Scientist: How does a nanobody grip a mostly helical surface where leucine, methionine and alanine lie among amides and charged groups? It has to cover greasy side chains without leaving polar ones short of partners. The target is an XRE family transcriptional regulator from Lactobacillus delbrueckii.

Target sequence: MIRQNSDVRAAIKASGLKQYEVATLMNVSASYLSQLLLQPLSEGHKKRIMAAIKQGESLKGEQE

Starting nanobody: QLQLVESGGGLVQPGGSLRLSCEASGFAISDYPMGWYRQAPGKQRELVAFINTNGNSLYADSVKGRFTISRDNAKNTVYLQMNSLRPEDTAIYYCAARSLTPDGIYIYWGKGTPVTVSS

The two are predicted to dock like this:
Amino acid sequence: MIRQNSDVRAAIKASGLKQYEVATLMNVSASYLSQLLLQPLSEGHKKRIMAAIKQGESLKGEQE
Amino acid sequence: QLQLVESGGGLVQPGGSLRLSCEASGFAISDYPMGWYRQAPGKQRELVAFINTNGNSLYADSVKGRFTISRDNAKNTVYLQMNSLRPEDTAIYYCAARSLTPDGIYIYWGKGTPVTVSS
């Protein structure tokens, strides 16, 4: 099975944020974000997810 | 005219507590995710606490267990309860309303309230 949106999924993991935390920052349900990630993201959705990741990075402490 | 006005900042000793308030006018806070950000001298403004329209909240790791964000929609006010304050919490604290658009996130900022934690 081909995994959709591997670049965005990798960005979420690298940020230290859980998927539900990204959804919270986007003001959407966790299930809505999960559904978006099952299909190729529109440019608008990708921008919203990446903006949420960027804003949420400061929530996590420094990694070694 | 849209406005966010922060209050409650000041000078406090380490270990002390402060409660910040952010009163909004010109819009209903119930319609927007709200956040508290802070900016220390020479550093970038960072998200400290966030609450979405469903009441779910997130916190920076550096403040978890010490800070609590809340909202009172009837008073159109967002609060940040800050306990066990440390010198590294010294910053200007900003209230923000966040609007999500198809192009990303738009942030409306208050003017800020200074907090100093020092002996």
């Amino acid at each position: 099975m081909i995994r959709q949106n591997s670049d965005v999924r990798a960005a979420i993991k690298a940020s230290g944020l859980k998927q539900y935390e990204v959804a919270t920052l986007m003001n959407v349900s966790a299930s809505y974000l999960s559904q978006l990630l099952l299909q190729p993201l529109s440019e608008g959705h990708k921008k919203r997810i990446m903006a949420a990741i960027k804003q949420g990075e400061s929530l996590k402490g420094e990694q070694e | 005219q849209l406005q966010l006005v922060e209050s409650g900042g000041g000078l406090v000793q380490p270990g002390g507590s402060l409660r910040l308030s952010c009163e909004a006018s010109g819009f209903a806070i119930s319609d927007y995710p709200m956040g508290w950000y802070r900016q220390a001298p020479g550093k970038q403004r960072e998200l400290v606490a966030f609450i979405n329209t469903n009441g779910n909240s997130l916190y920076a790791d550096s403040v978890k267990g010490r800070f609590t964000i809340s909202r009172d929609n009837a008073k159109n006010t967002v609060y940040l309860q800050m306990n066990s304050l440390r010198p590294e919490d010294t910053a200007i604290y900003y209230c923000a309303a966040r609007s999500l658009t198809p192009d990303g996130i738009y942030i409306y900022w208050g003017k800020g309230t200074p907090v100093t934690v020092s002996s």

Colleague: The structures and outcomes here are all computed, with none measured. Each mutant is built on the best design so far, the incumbent, and compared with it.

Scientist: What does D103Y do in the binder's CDR3 loop?

Colleague: It is predicted to be neutral. Asp103 only grazes target Lys47, and tyrosine finds no lasting partner. Binder Asn52 gains contact with target Asn27, but the incumbent stays.

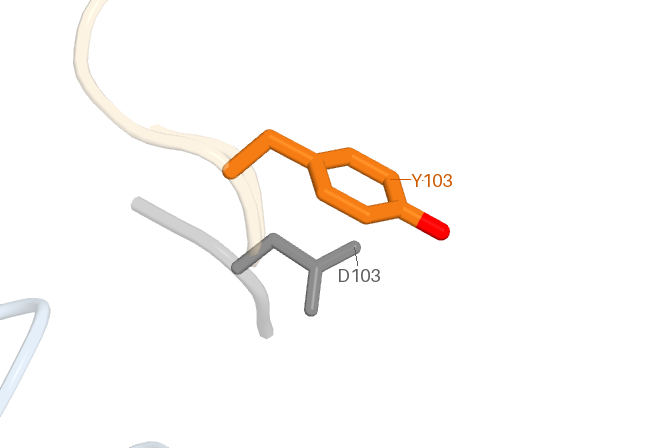
D103Y, with the old side chain gray and the new orange; target residues, blue in close-ups, are too distant to appear here. Only one of the repeated predictions is pictured each time, with dashes for its possible hydrogen bonds; the text follows the consensus of the predictions, so the two can differ.

Scientist: And I105L, in the same loop?

Colleague: Predicted binding is about the same. Ile105 rests against target Ala51 and Gln55, while leucine keeps only Gln55. Its similar size and greasiness may make it an adequate substitute.

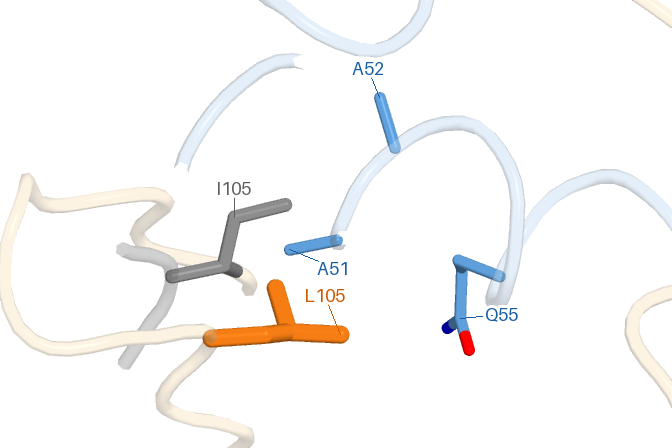
I105L with target Ala51, Ala52 and Gln55.

Scientist: What about trimming a CDR3 side chain with L100A?

Colleague: The mutant is level by the score. Leu100's packing against target Met26 and Asn27 disappears, as does binder Ile105's against target Ala51. The contacts don't explain why this costs so little.

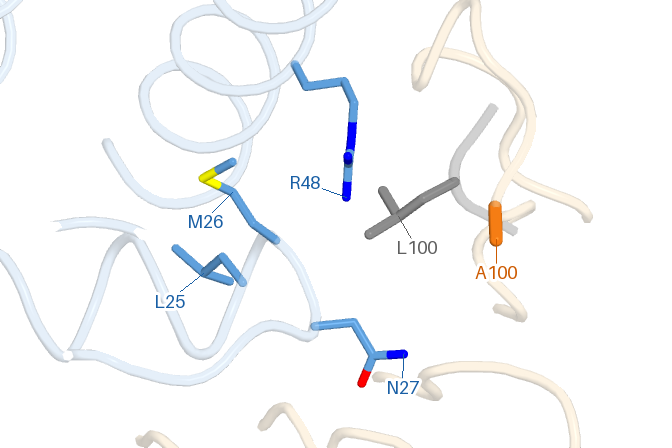
L100A with target Leu25, Met26, Asn27 and Arg48.

Scientist: How does P33Y fare in CDR1?

Colleague: It is predicted to weaken binding. Pro33 touches target Asn27; tyrosine also reaches target Leu25 and Met26, hydrogen bonding to their backbone. Binder Asn52 gains hydrogen bonds too, but stops packing against target Thr24, while binder Thr53 stops packing against Asn27. Perhaps disturbing these neighbours outweighs the new contacts.

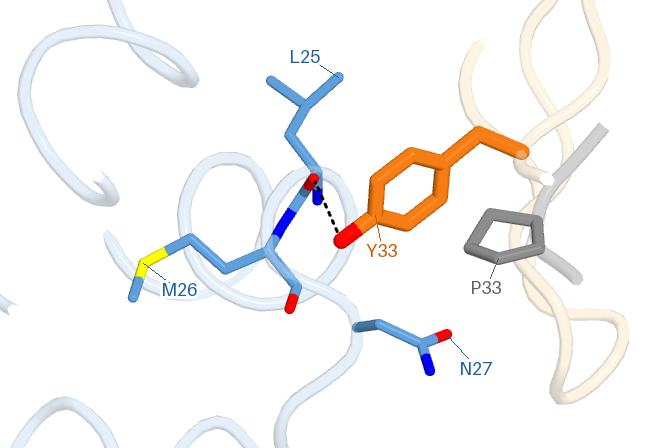
P33Y with target Leu25, Met26 and Asn27.

Scientist: Take L58Q+R98S+T101Y+I105L, spanning CDR2 and CDR3.

Colleague: That is a far poorer predicted binder, with no reliable placement on the target. In the incumbent, Leu58 nestles among target Glu21, Thr24, Leu25 and Leu59, Arg98 hydrogen bonds to target Gln55 and the Leu25 backbone, and Thr101 skims target Arg48. A polar glutamine may suit the leucine patch badly, but the blame can't be assigned to one replacement.

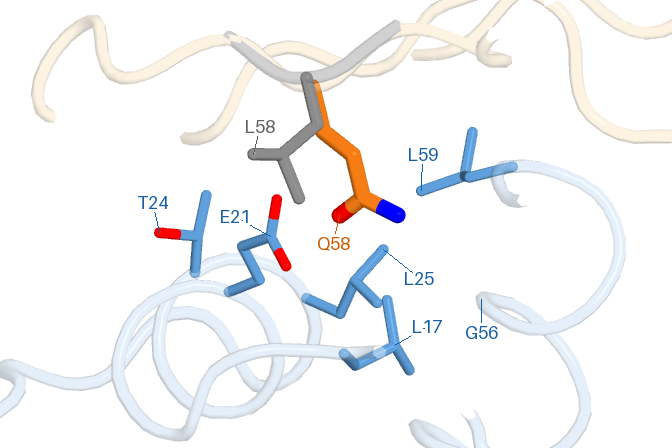
L58Q, laid onto the earlier design's pose, with target Glu21, Thr24, Leu25 and Leu59.

Scientist: What happens with T53H in CDR2?

Colleague: It is predicted to be deleterious. Thr53 packs against target Asn27 and hydrogen bonds to it through both backbone and side chain. With histidine the pose becomes uncertain, suggesting that the bulkier ring can't reproduce that fit.

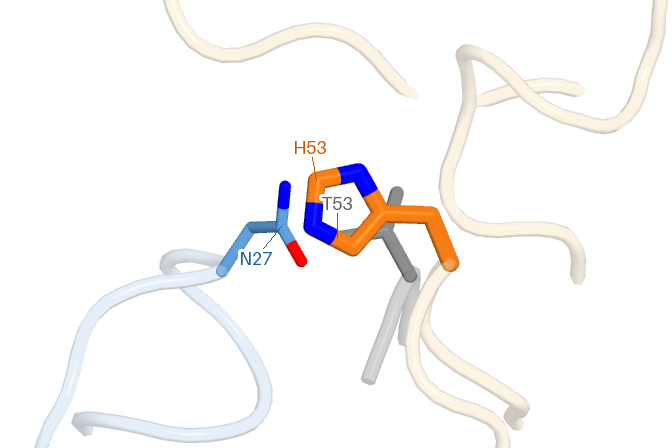
T53H with target Asn27.

Scientist: And within the combination T53H+Y59D+D103P+I107L?

Colleague: This mutant is inferior by the score, again without a trustworthy pose. Binder Tyr59, Asp103 and Ile107 originally just brush target Leu59, Lys47 and Gln55, respectively. T53H could account for the decline, leaving the others' effects unknown.

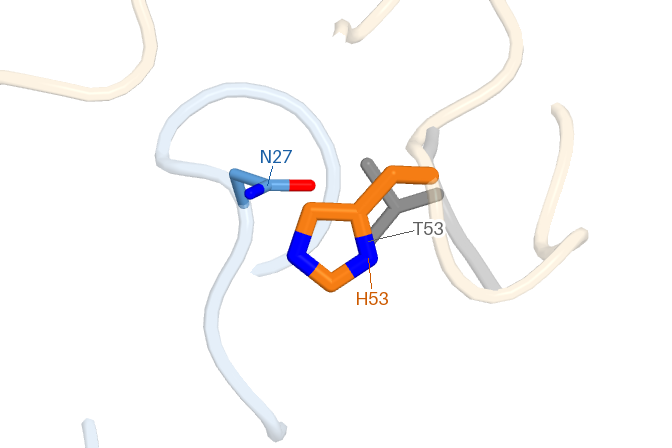
T53H in the combined mutant, with target Asn27.

Scientist: What does R98F do in CDR3?

Colleague: It is predicted to strengthen binding, and the mutant becomes the incumbent. Arginine's hydrogen bonds to target Leu25 and Gln55 go, while phenylalanine still lies against Gln55. A ring may cover this spot without the cost of stripping water from a charge.

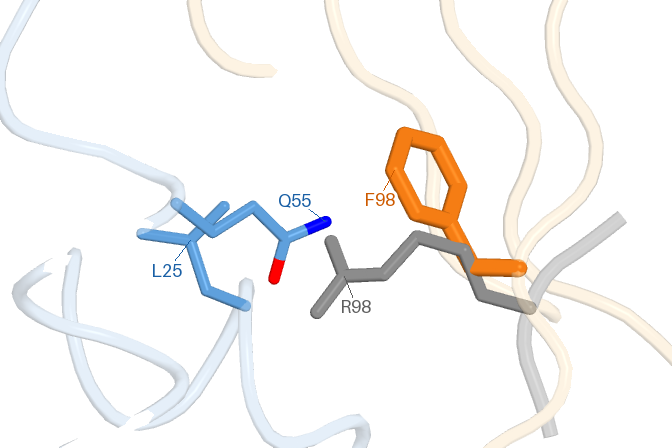
R98F with target Leu25 and Gln55.

Scientist: How about Y106E, further along CDR3?

Colleague: The prediction is neutral, so it isn't kept. Neither tyrosine nor glutamate holds a contact with the target.

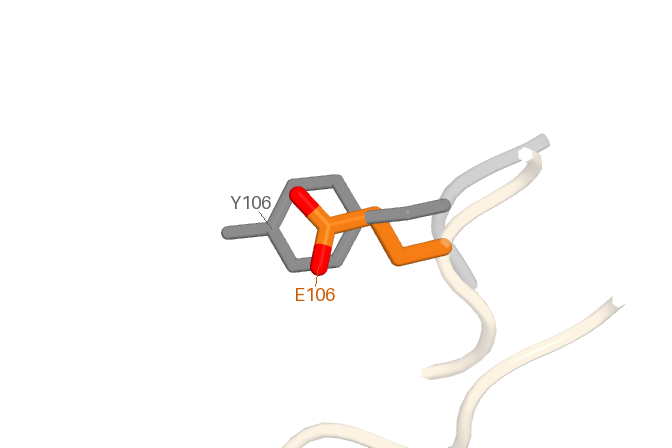
Y106E, with no target residue near enough to draw.

Scientist: What comes of L58V+Y59P+F98M+D103N?

Colleague: It is predicted to weaken binding greatly, and the nanobody sits differently. Val58 meets target Lys54 instead of the leucine patch. Pro59 only grazes that lysine, Met98 target Gln55 and Leu59, and Asn103 target Tyr20. A shorter side chain beside a backbone-restricting proline might upset CDR2, though no replacement is isolated.

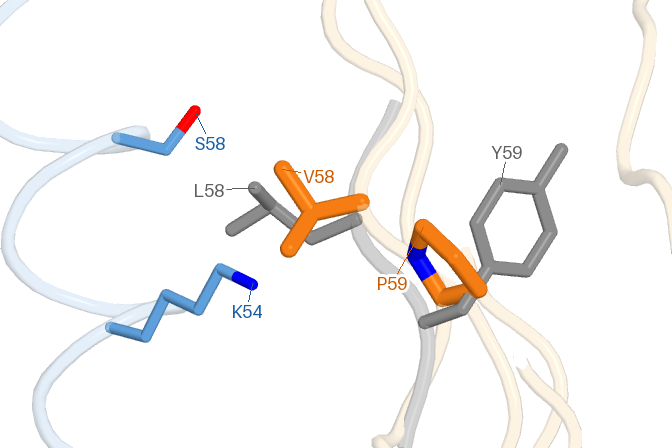
L58V+Y59P, with the old binder laid onto the new pose, beside target Lys54 and Ser58.

Scientist: And I107L by itself, in CDR3?

Colleague: That gives a better predicted binder and is carried forward. The incumbent's Ile107 has no stable contact, whereas leucine reaches target Gln55, and the binder's framework Tyr37 regains a hydrogen bond to that glutamine. Branching further from the backbone seems to fit better here.

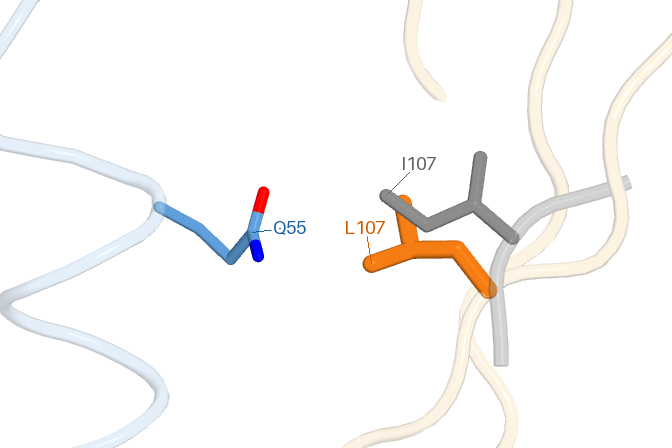
I107L with target Gln55.

Scientist: What about I105V?

Colleague: By the score, it is inferior. Ile105 now covers target Ala51 and Ala52, but valine scarcely reaches Ala51. Binder Leu107 also loses target Gln55, and binder Leu100 shifts from target Asn27 to Met26. Valine is probably too short to meet such small side chains.

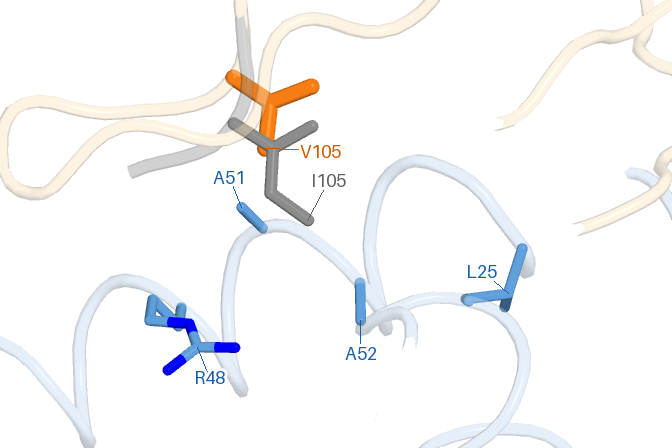
I105V with target Leu25, Arg48, Ala51 and Ala52.

Scientist: How does A28S do in CDR1?

Colleague: It leaves predicted binding essentially unchanged, and the incumbent stands. Neither residue engages the target, so the added hydroxyl has no evident job.

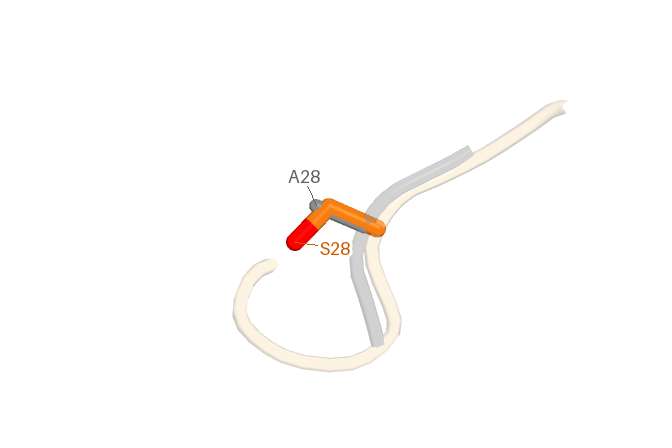
A28S, with no target residue near enough to draw.

Scientist: Consider D31G+S99E+L100I+Y106E, across CDR1 and CDR3.

Colleague: Together they are predicted to be beneficial, and all are kept. Binder positions 31, 99 and 106 have no steady partner before or after. Ile100 lies against target Met26 and Arg48, where Leu100 met Asn27, and binder Asp103 gains a salt bridge to target Lys47. CDR3 may settle better against this basic stretch, but the credit belongs to the set.

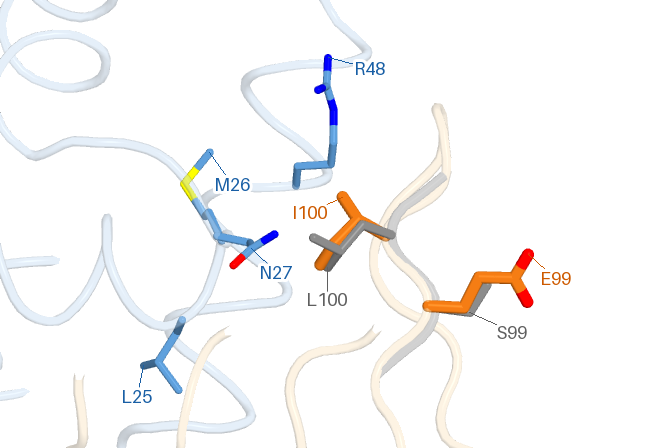
L100I+S99E with target Leu25, Met26, Asn27 and Arg48.

Scientist: What of A28S+P33G+F98L+I100A?

Colleague: It is far inferior by the score. Gly33 loses proline's contact with target Asn27, Leu98 hardly reaches target Gln55, and Ala100 gives up target Met26 and only skims Arg48. A28S and alanine at 100 are each neutral in earlier designs, so the cause may be the other replacements or the accumulated loss of packing.

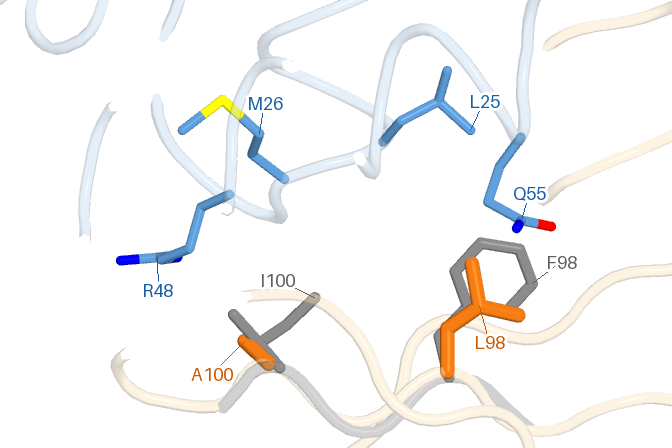
I100A+F98L with target Leu25, Met26, Arg48 and Gln55.

Scientist: And F50Y in CDR2?

Colleague: It is predicted to be strongly deleterious. Tyrosine keeps phenylalanine's packing against target Thr24 and Leu25 and adds hydrogen bonds to their backbone, while binder Ile105 gains target Gln55. These contacts don't explain the drop. Possibly burying the hydroxyl costs more than its bonds repay.

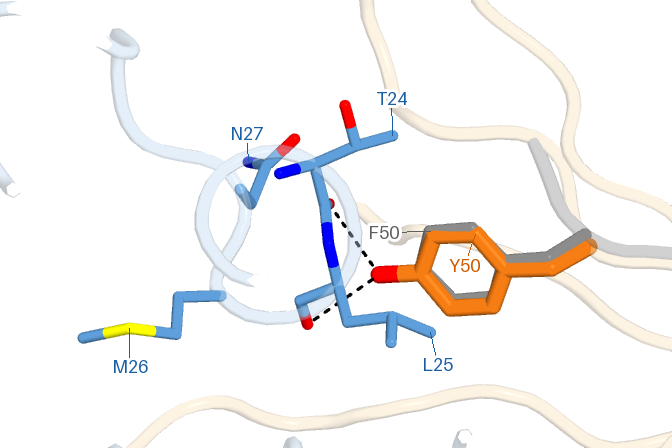
F50Y with target Thr24, Leu25, Met26 and Asn27.

Scientist: Which design comes out best overall?

Colleague: The one carrying D31G+R98F+S99E+L100I+Y106E+I107L. It is a far better predicted binder than the start, and its interface is modelled with confidence.

Final sequence: QLQLVESGGGLVQPGGSLRLSCEASGFAISGYPMGWYRQAPGKQRELVAFINTNGNSLYADSVKGRFTISRDNAKNTVYLQMNSLRPEDTAIYYCAAFEITPDGIELYWGKGTPVTVSS

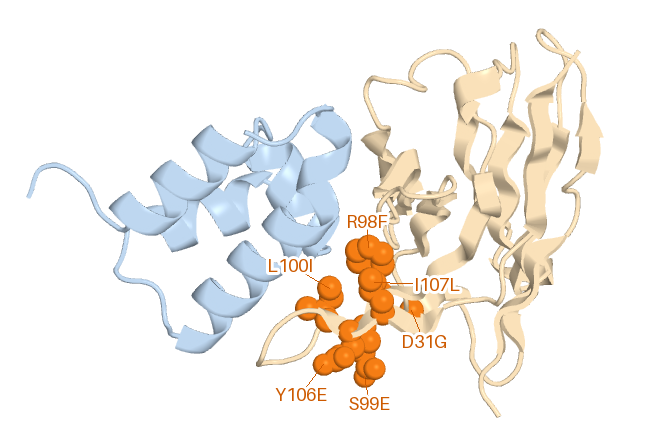
The final complex, with the target pale blue, the binder pale orange and side chains that differ from the start as orange spheres.

Scientist: So what does this target want from a binder?

Colleague: The predictions favor nonpolar packing with a few well-placed polar contacts. Binder Phe50 and Leu58 cover target Thr24 and Leu25, while the binder's compact Pro33 and hydrogen-bonding Thr53 hold target Asn27. In the framework, Leu47 and Asp61 use their backbones to bond to target Ser58 and Leu59.

Around target Gln55, they favor an aromatic Phe98, a leucine at 107 and a hydrogen bond from Tyr37. Binder position 105 needs a hydrophobic side chain larger than valine, facing target Ala51 and Ala52. Binder Ile100 and the Asp103 salt bridge to target Lys47 belong to the favored arrangement, though their separate worth is unproven.

They argue against tyrosine at binder positions 33 and 50, histidine at 53, and changing several packing residues at once. Extra hydrogen bonds alone are no reason to expect stronger binding here.